Designing a minibinder against a BrnT family toxin

The target is a BrnT family toxin from candidate phyla bacteria.

Target sequence: MNIEELIWTPENEEHIAEHQVTPAEIEELFFEEGPYFRRGPGENLYHIYGCSGAGRFLFVVMIHLGRGKGYVVTARDMDKQERRLYGKRAKRSSRKEG

Starting binder sequence: SNEMSELFLSIIKEIAELMKSLGREDGDEFIKAVQEGKVPLSEVLTVAESFASAAKKKGLKDIEEDMRAYIEILRYLIKQL

All structures and outcomes here are computational predictions, not laboratory measurements.

The first mutant is D66G/I73Y. In the starting design, our initial template, both positions lie on helix 4, where D66 rests against target P41 and L45, and I73 against target I63, L65 and Y71. The mutant is predicted to be a far worse binder than the template. No reliable placement on the target emerges, so there are no new contacts to inspect. Tyrosine may be too bulky for its site, and glycine may loosen the helix, but their effects cannot be separated.

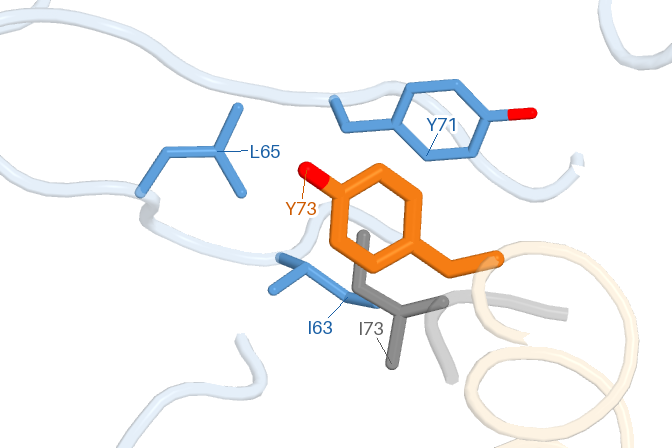
I73Y beside target I63, L65 and Y71, with the old side chain gray, the new one orange and target residues blue. The close-ups each come from a single predicted structure, whose polar contacts are dashed; the text counts only contacts that most of the models share.

Y70F/E72F also alters helix 4. Binder Y70 hydrogen bonds to the backbone of target P41 and touches L45 and I63, while binder E72 lies against target H15 and Y71 and hydrogen bonds to both. This mutant is modelled to engage the target about as strongly as the template, which is retained. F70 keeps only target L45, whereas F72 spreads over target E11, N12, H15, Y71 and V73. Binder Y76 trades target I7 for L65, which binder I73 releases. A loss at one position could be masking a gain at the other.

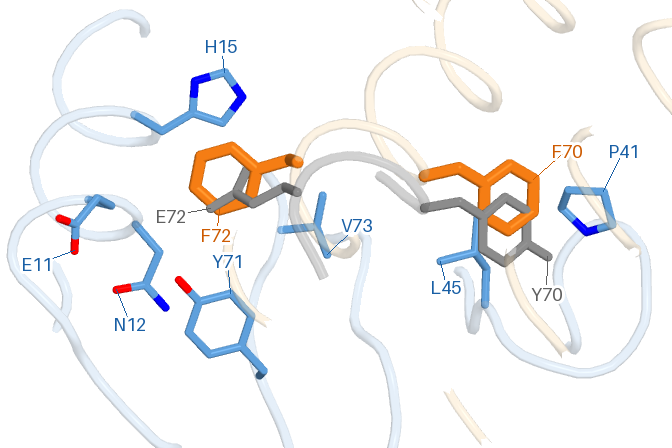
Y70F/E72F with target E11, N12, H15, P41, L45, Y71 and V73.

Y70F alone removes just the hydroxyl from the ring that sits by target P41, L45 and I63. This substitution pushes predicted binding downward. Phenylalanine still touches target L45, but loses I63 and the bond to the P41 backbone. The hydroxyl probably anchors the ring, and the comparison suggests that E72F compensates for its absence in the previous mutant.

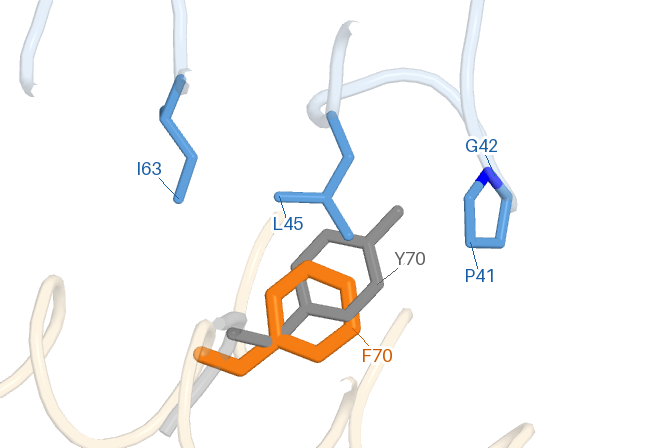
Y70F beside target P41, G42, L45 and I63.

S10K/E14Y takes us to helix 1. Binder S10 hydrogen bonds to target N44, and binder E14 touches target G42 and N44, bonding to the N44 side chain and the backbone of E43 and N44. The pair is computed to lower affinity. K10 only grazes target N44, and Y14 touches just target G42, bonding to its backbone. Nearby contacts rearrange, with target N44 passing from binder I11 to L7. The likely cost is the lost hydrogen bonding around N44, to which both substitutions contribute.

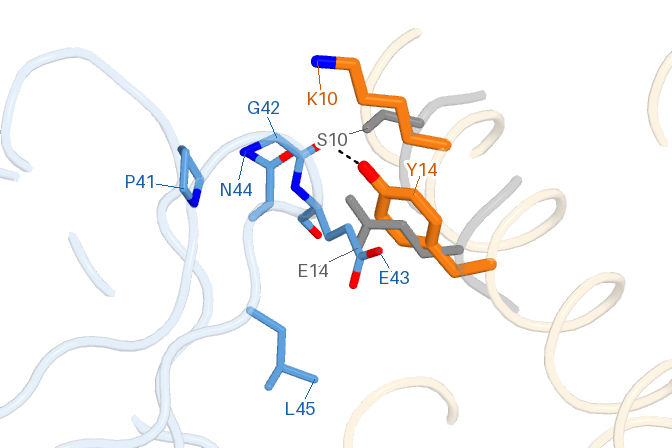
S10K/E14Y beside the target stretch from P41 to L45.

N2E puts a negative charge near the start of helix 1, where binder N2 has no lasting contact with the target. Following this substitution, the target is expected to be bound about as well as before, and the template stays. E2 finds no steady partner either, which probably explains the indifference.

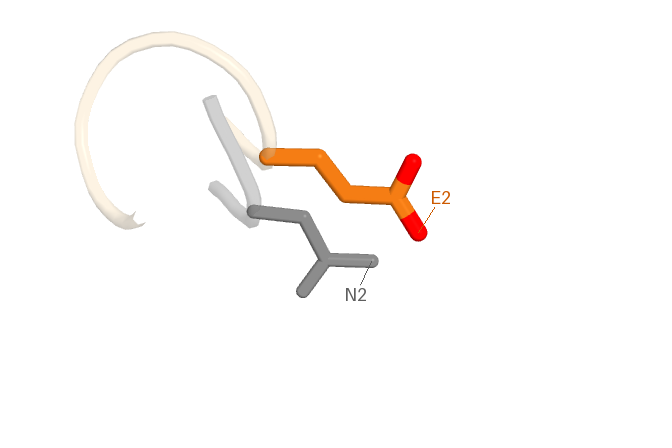
N2E on the binder, with no target residue near enough to draw.

L7I/E14S changes two helix 1 residues: L7, which leans on target L65, and E14, which contacts the target loop at G42, E43 and N44. The mutant is predicted to be a better binder, and it becomes the template. Binder I7 keeps target L65, and S14 still bonds to the target's E43 backbone and N44. Binder L18 now reaches target P41, and binder Y70 gains a bond to the target's L45 backbone. A short polar side chain may let the loop settle closer, although L7I could share the credit.

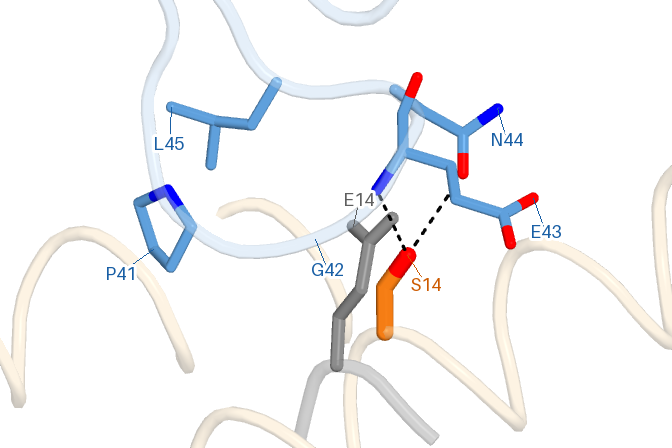
E14S beside target P41, G42, E43, N44 and L45.

Next comes Y70W/E72M. In the new template, Y70 bonds to the backbone of target P41 and L45 and touches L45 and I63, while E72 bonds to target H15 and Y71. The mutant is modelled to engage the target far less strongly than the template. W70 touches target L45, I63 and V73 without the backbone bonds, and M72 lies against target E11, N12 and H15. The whole binder shifts, parting its S10 and I11 from target N44 and its L18 from target P41. Plausibly the larger ring cannot reproduce tyrosine's bonding geometry, though this pair does not isolate it.

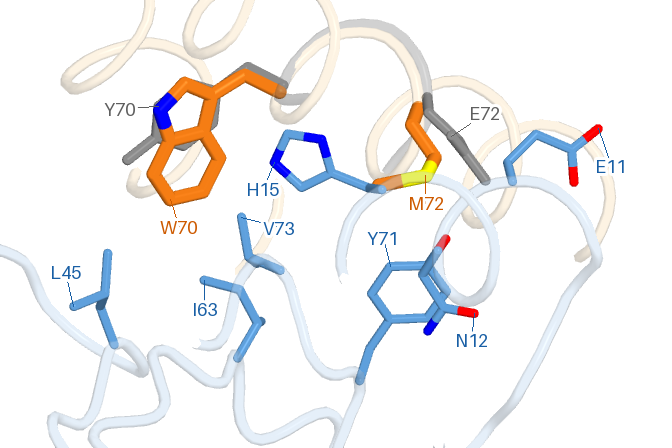
Y70W/E72M with target E11, N12, H15, L45, I63, Y71 and V73, the old binder overlaid on the new pose.

D66A trims a helix 4 aspartate that touches target P41 and L45 and, in this template, hydrogen bonds to target H47. It pushes predicted binding sharply upward and is carried forward. A66 touches only target P41, and binder L18 slips away from that proline. However, binder Y70 now also bonds to the backbone of target E43 and N44 and rests against N44. Removing a charge from partly nonpolar surroundings may let the loop close around the tyrosine. Alanine also favors a helix, unlike the glycine tried here alongside I73Y.

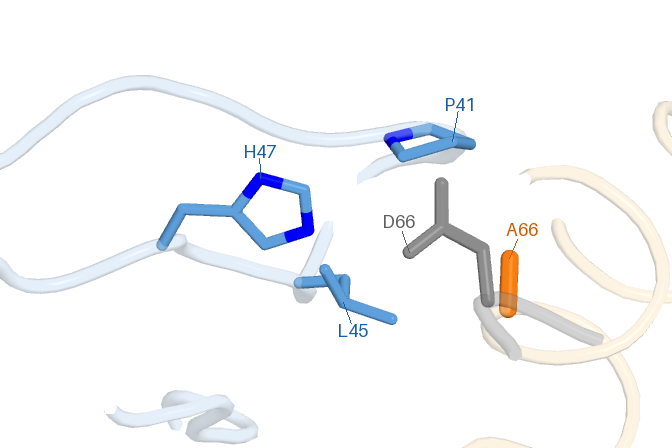
D66A beside target P41, L45 and H47.

L18K/Y76D introduces two charges. L18, on binder helix 1, only brushes target P41, while Y76, on helix 4, lies across target I7, T9 and Y71. The pair is computed to lower affinity greatly, and the binder can no longer be placed with confidence. Aspartate would cover little of the surface beneath the tyrosine and is costly to bury, so Y76D is the likelier cause, but L18K may contribute.

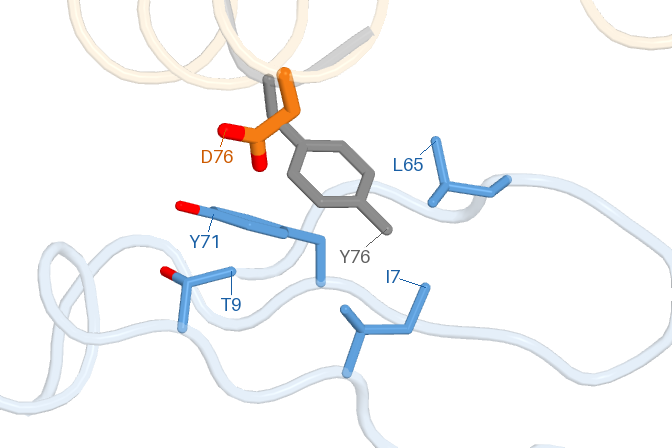
Y76D overlaid on the template's pose, with target I7, T9, L65 and Y71.

E3Q/E65L removes two charges. Binder E3, on helix 1, forms a salt bridge with target R67, and binder E65, on helix 4, hydrogen bonds to target H47. After these substitutions, the target is expected to be bound about as well as by the template, so neither is kept. Q3 holds target R67 through a hydrogen bond, and L65 just skims target V61 and T74. Glutamine seems an adequate stand-in, and the bond to H47 appears dispensable.

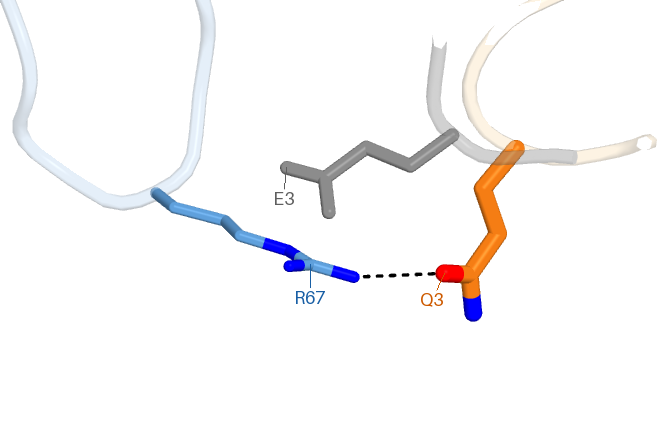
E3Q beside target R67.

Y70H puts a smaller ring in place of the binder tyrosine, which now bonds to the backbone of target P41, E43, N44 and L45 and touches N44, L45 and I63. The mutant is predicted to be a far worse binder than the template, with no dependable bound arrangement. Histidine can form hydrogen bonds, but it is shorter and more polar, and probably cannot reach the loop while covering the nonpolar surface.

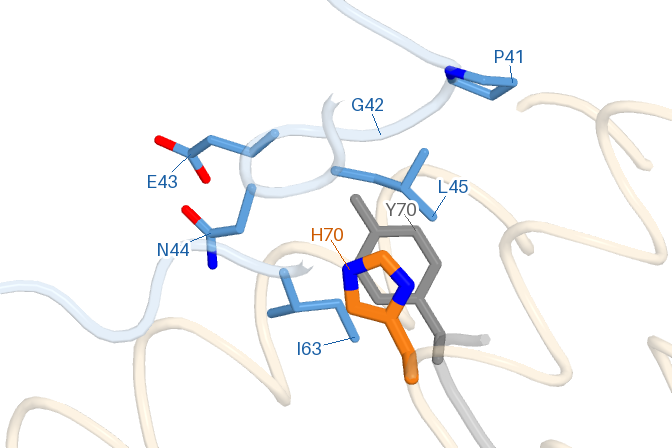
Y70H with target I63 and the stretch from P41 to L45.

E3P/E65V again replaces the binder glutamates that pair with target R67 and H47. This mutant is modelled to engage the target less strongly than the template. Neither new residue keeps a steady contact. Comparison with E3Q/E65L suggests that a polar partner for target R67 is useful. Proline and valine are also poorer helix formers than glutamine and leucine, which offers another explanation.

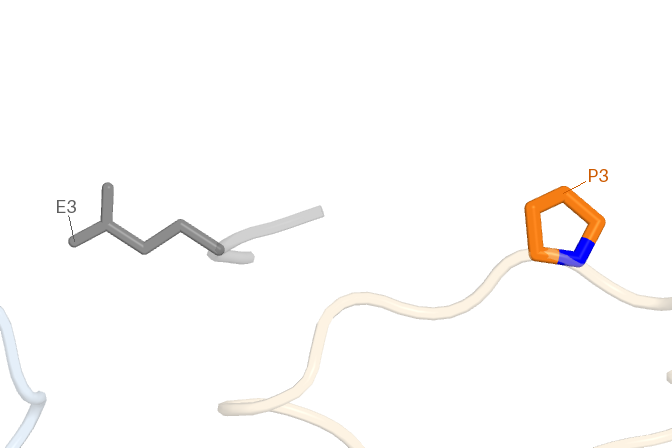
E3P, with the old binder overlaid on the new pose and no target residue near enough to draw.

E17S/I73A shortens two side chains. Binder E17, on helix 1, sits near the like charge of target E43, and binder I73 touches target I63, L65 and Y71. The pair pushes predicted binding upward and gives the new template. S17 has no lasting contact, and A73 keeps only target I63. Binder I11 leaves target N44, but binder A69 gains target I63, and binder Y76 and L77 both gain target L65. Relief of charge repulsion, closer seating of helix 4, or both could be responsible.

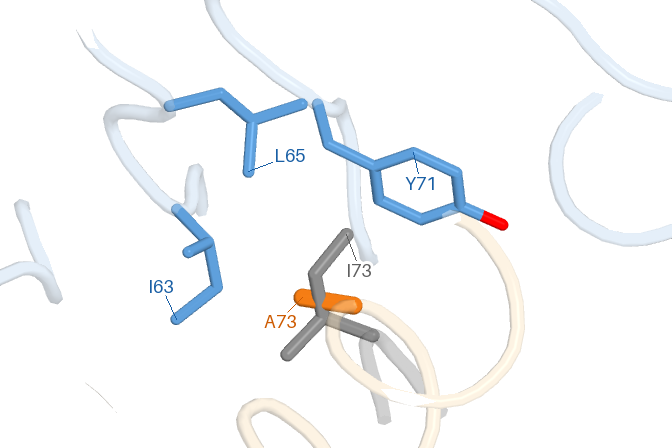
I73A beside target I63, L65 and Y71.

In S10H/Y76S, the outgoing binder serine hydrogen bonds to target E43 and N44, and the outgoing tyrosine covers target I7, T9, L65 and Y71. The mutant is computed to have much lower affinity than the template, and its position on the target is uncertain. Both mutants that replace Y76 with a small polar residue thus fare badly, suggesting that the ring matters. Each carries another substitution, however, and here histidine could crowd the target loop.

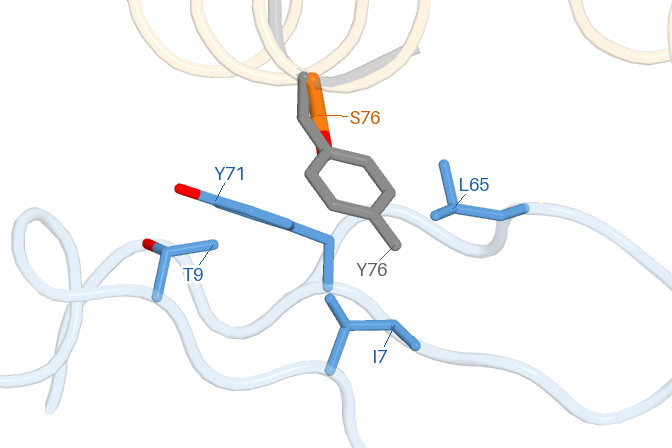
Y76S overlaid on the template's pose, with target I7, T9, L65 and Y71.

Y70Q places a flexible amide where the binder tyrosine bonds to the target backbone at P41, E43, N44 and L45 and rests against P41, N44, L45 and I63. Following this substitution, the target is expected to be bound far worse than by the template. Q70 makes only a hydrogen bond to target N44, and binder S10 loses its bond to target E43. Together with Y70F, this suggests that neither a polar group nor a ring is enough alone.

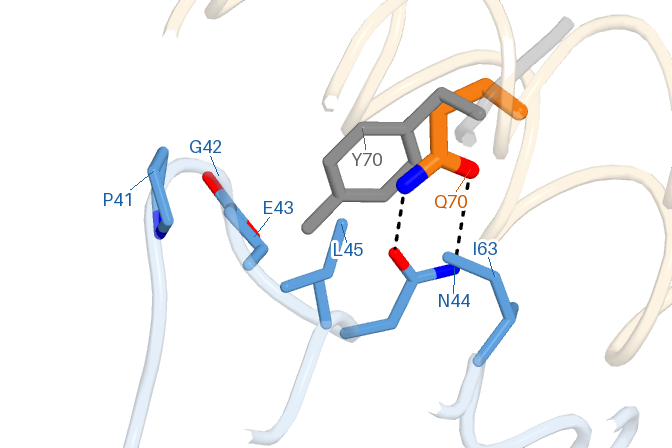
Y70Q beside target P41, G42, E43, N44, L45 and I63.

N2E/E72M combines two familiar substitutions. Binder N2 has no steady partner, and binder E72 touches and hydrogen bonds to target Y71. The mutant is predicted to be about as good a binder as the template, which stays. E2 remains free, while M72 lies across target E11, N12, H15, Y71 and V73. Broader contact apparently balances the lost hydrogen bond. This tolerance also points to tryptophan as the main problem in Y70W/E72M, although the templates differ.

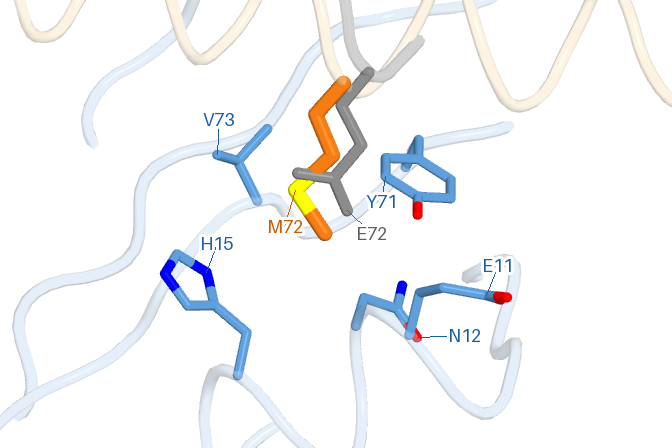
E72M beside target E11, N12, H15, Y71 and V73.

The best design overall carries L7I/E14S/E17S/D66A/I73A. It is predicted to bind far better than the starting design, and its interface is modelled with confidence.

Final binder sequence: SNEMSEIFLSIIKSIASLMKSLGREDGDEFIKAVQEGKVPLSEVLTVAESFASAAKKKGLKDIEEAMRAYIEALRYLIKQL

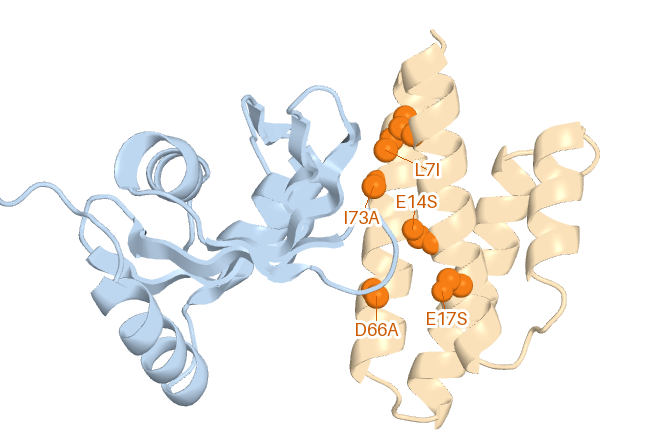
The final complex, with the target pale blue, the binder pale orange and side chains that differ from the start as orange spheres.

Against this target, the predictions favor an interface built around two tyrosines on binder helix 4. Y70 has the clearest support: it bonds to the target backbone between P41 and L45 while covering L45 and I63, and phenylalanine, histidine and glutamine each fall short. Y76 covers target I7, T9, L65 and Y71, though its evidence comes from double mutants. Around them, small helix-forming residues are favored, namely alanine at binder position 66 and probably at 73. Binder A69 and L77 add nonpolar contact, K79 pairs with target E11, and position 72 appears to accept glutamate, methionine or phenylalanine.

On binder helix 1, the predictions favor short polar residues at 10 and 14 to meet target E43 and N44, an aliphatic residue at 7 against target L65, and a polar partner at 3 for target R67. They argue most directly against replacing binder Y70 or keeping aspartate at 66. With less certainty, they also discourage bulky residues at binder positions 10, 14 and 73, small polar residues at 76, poor helix formers along the interface, and a negative charge at 17 beside target E43.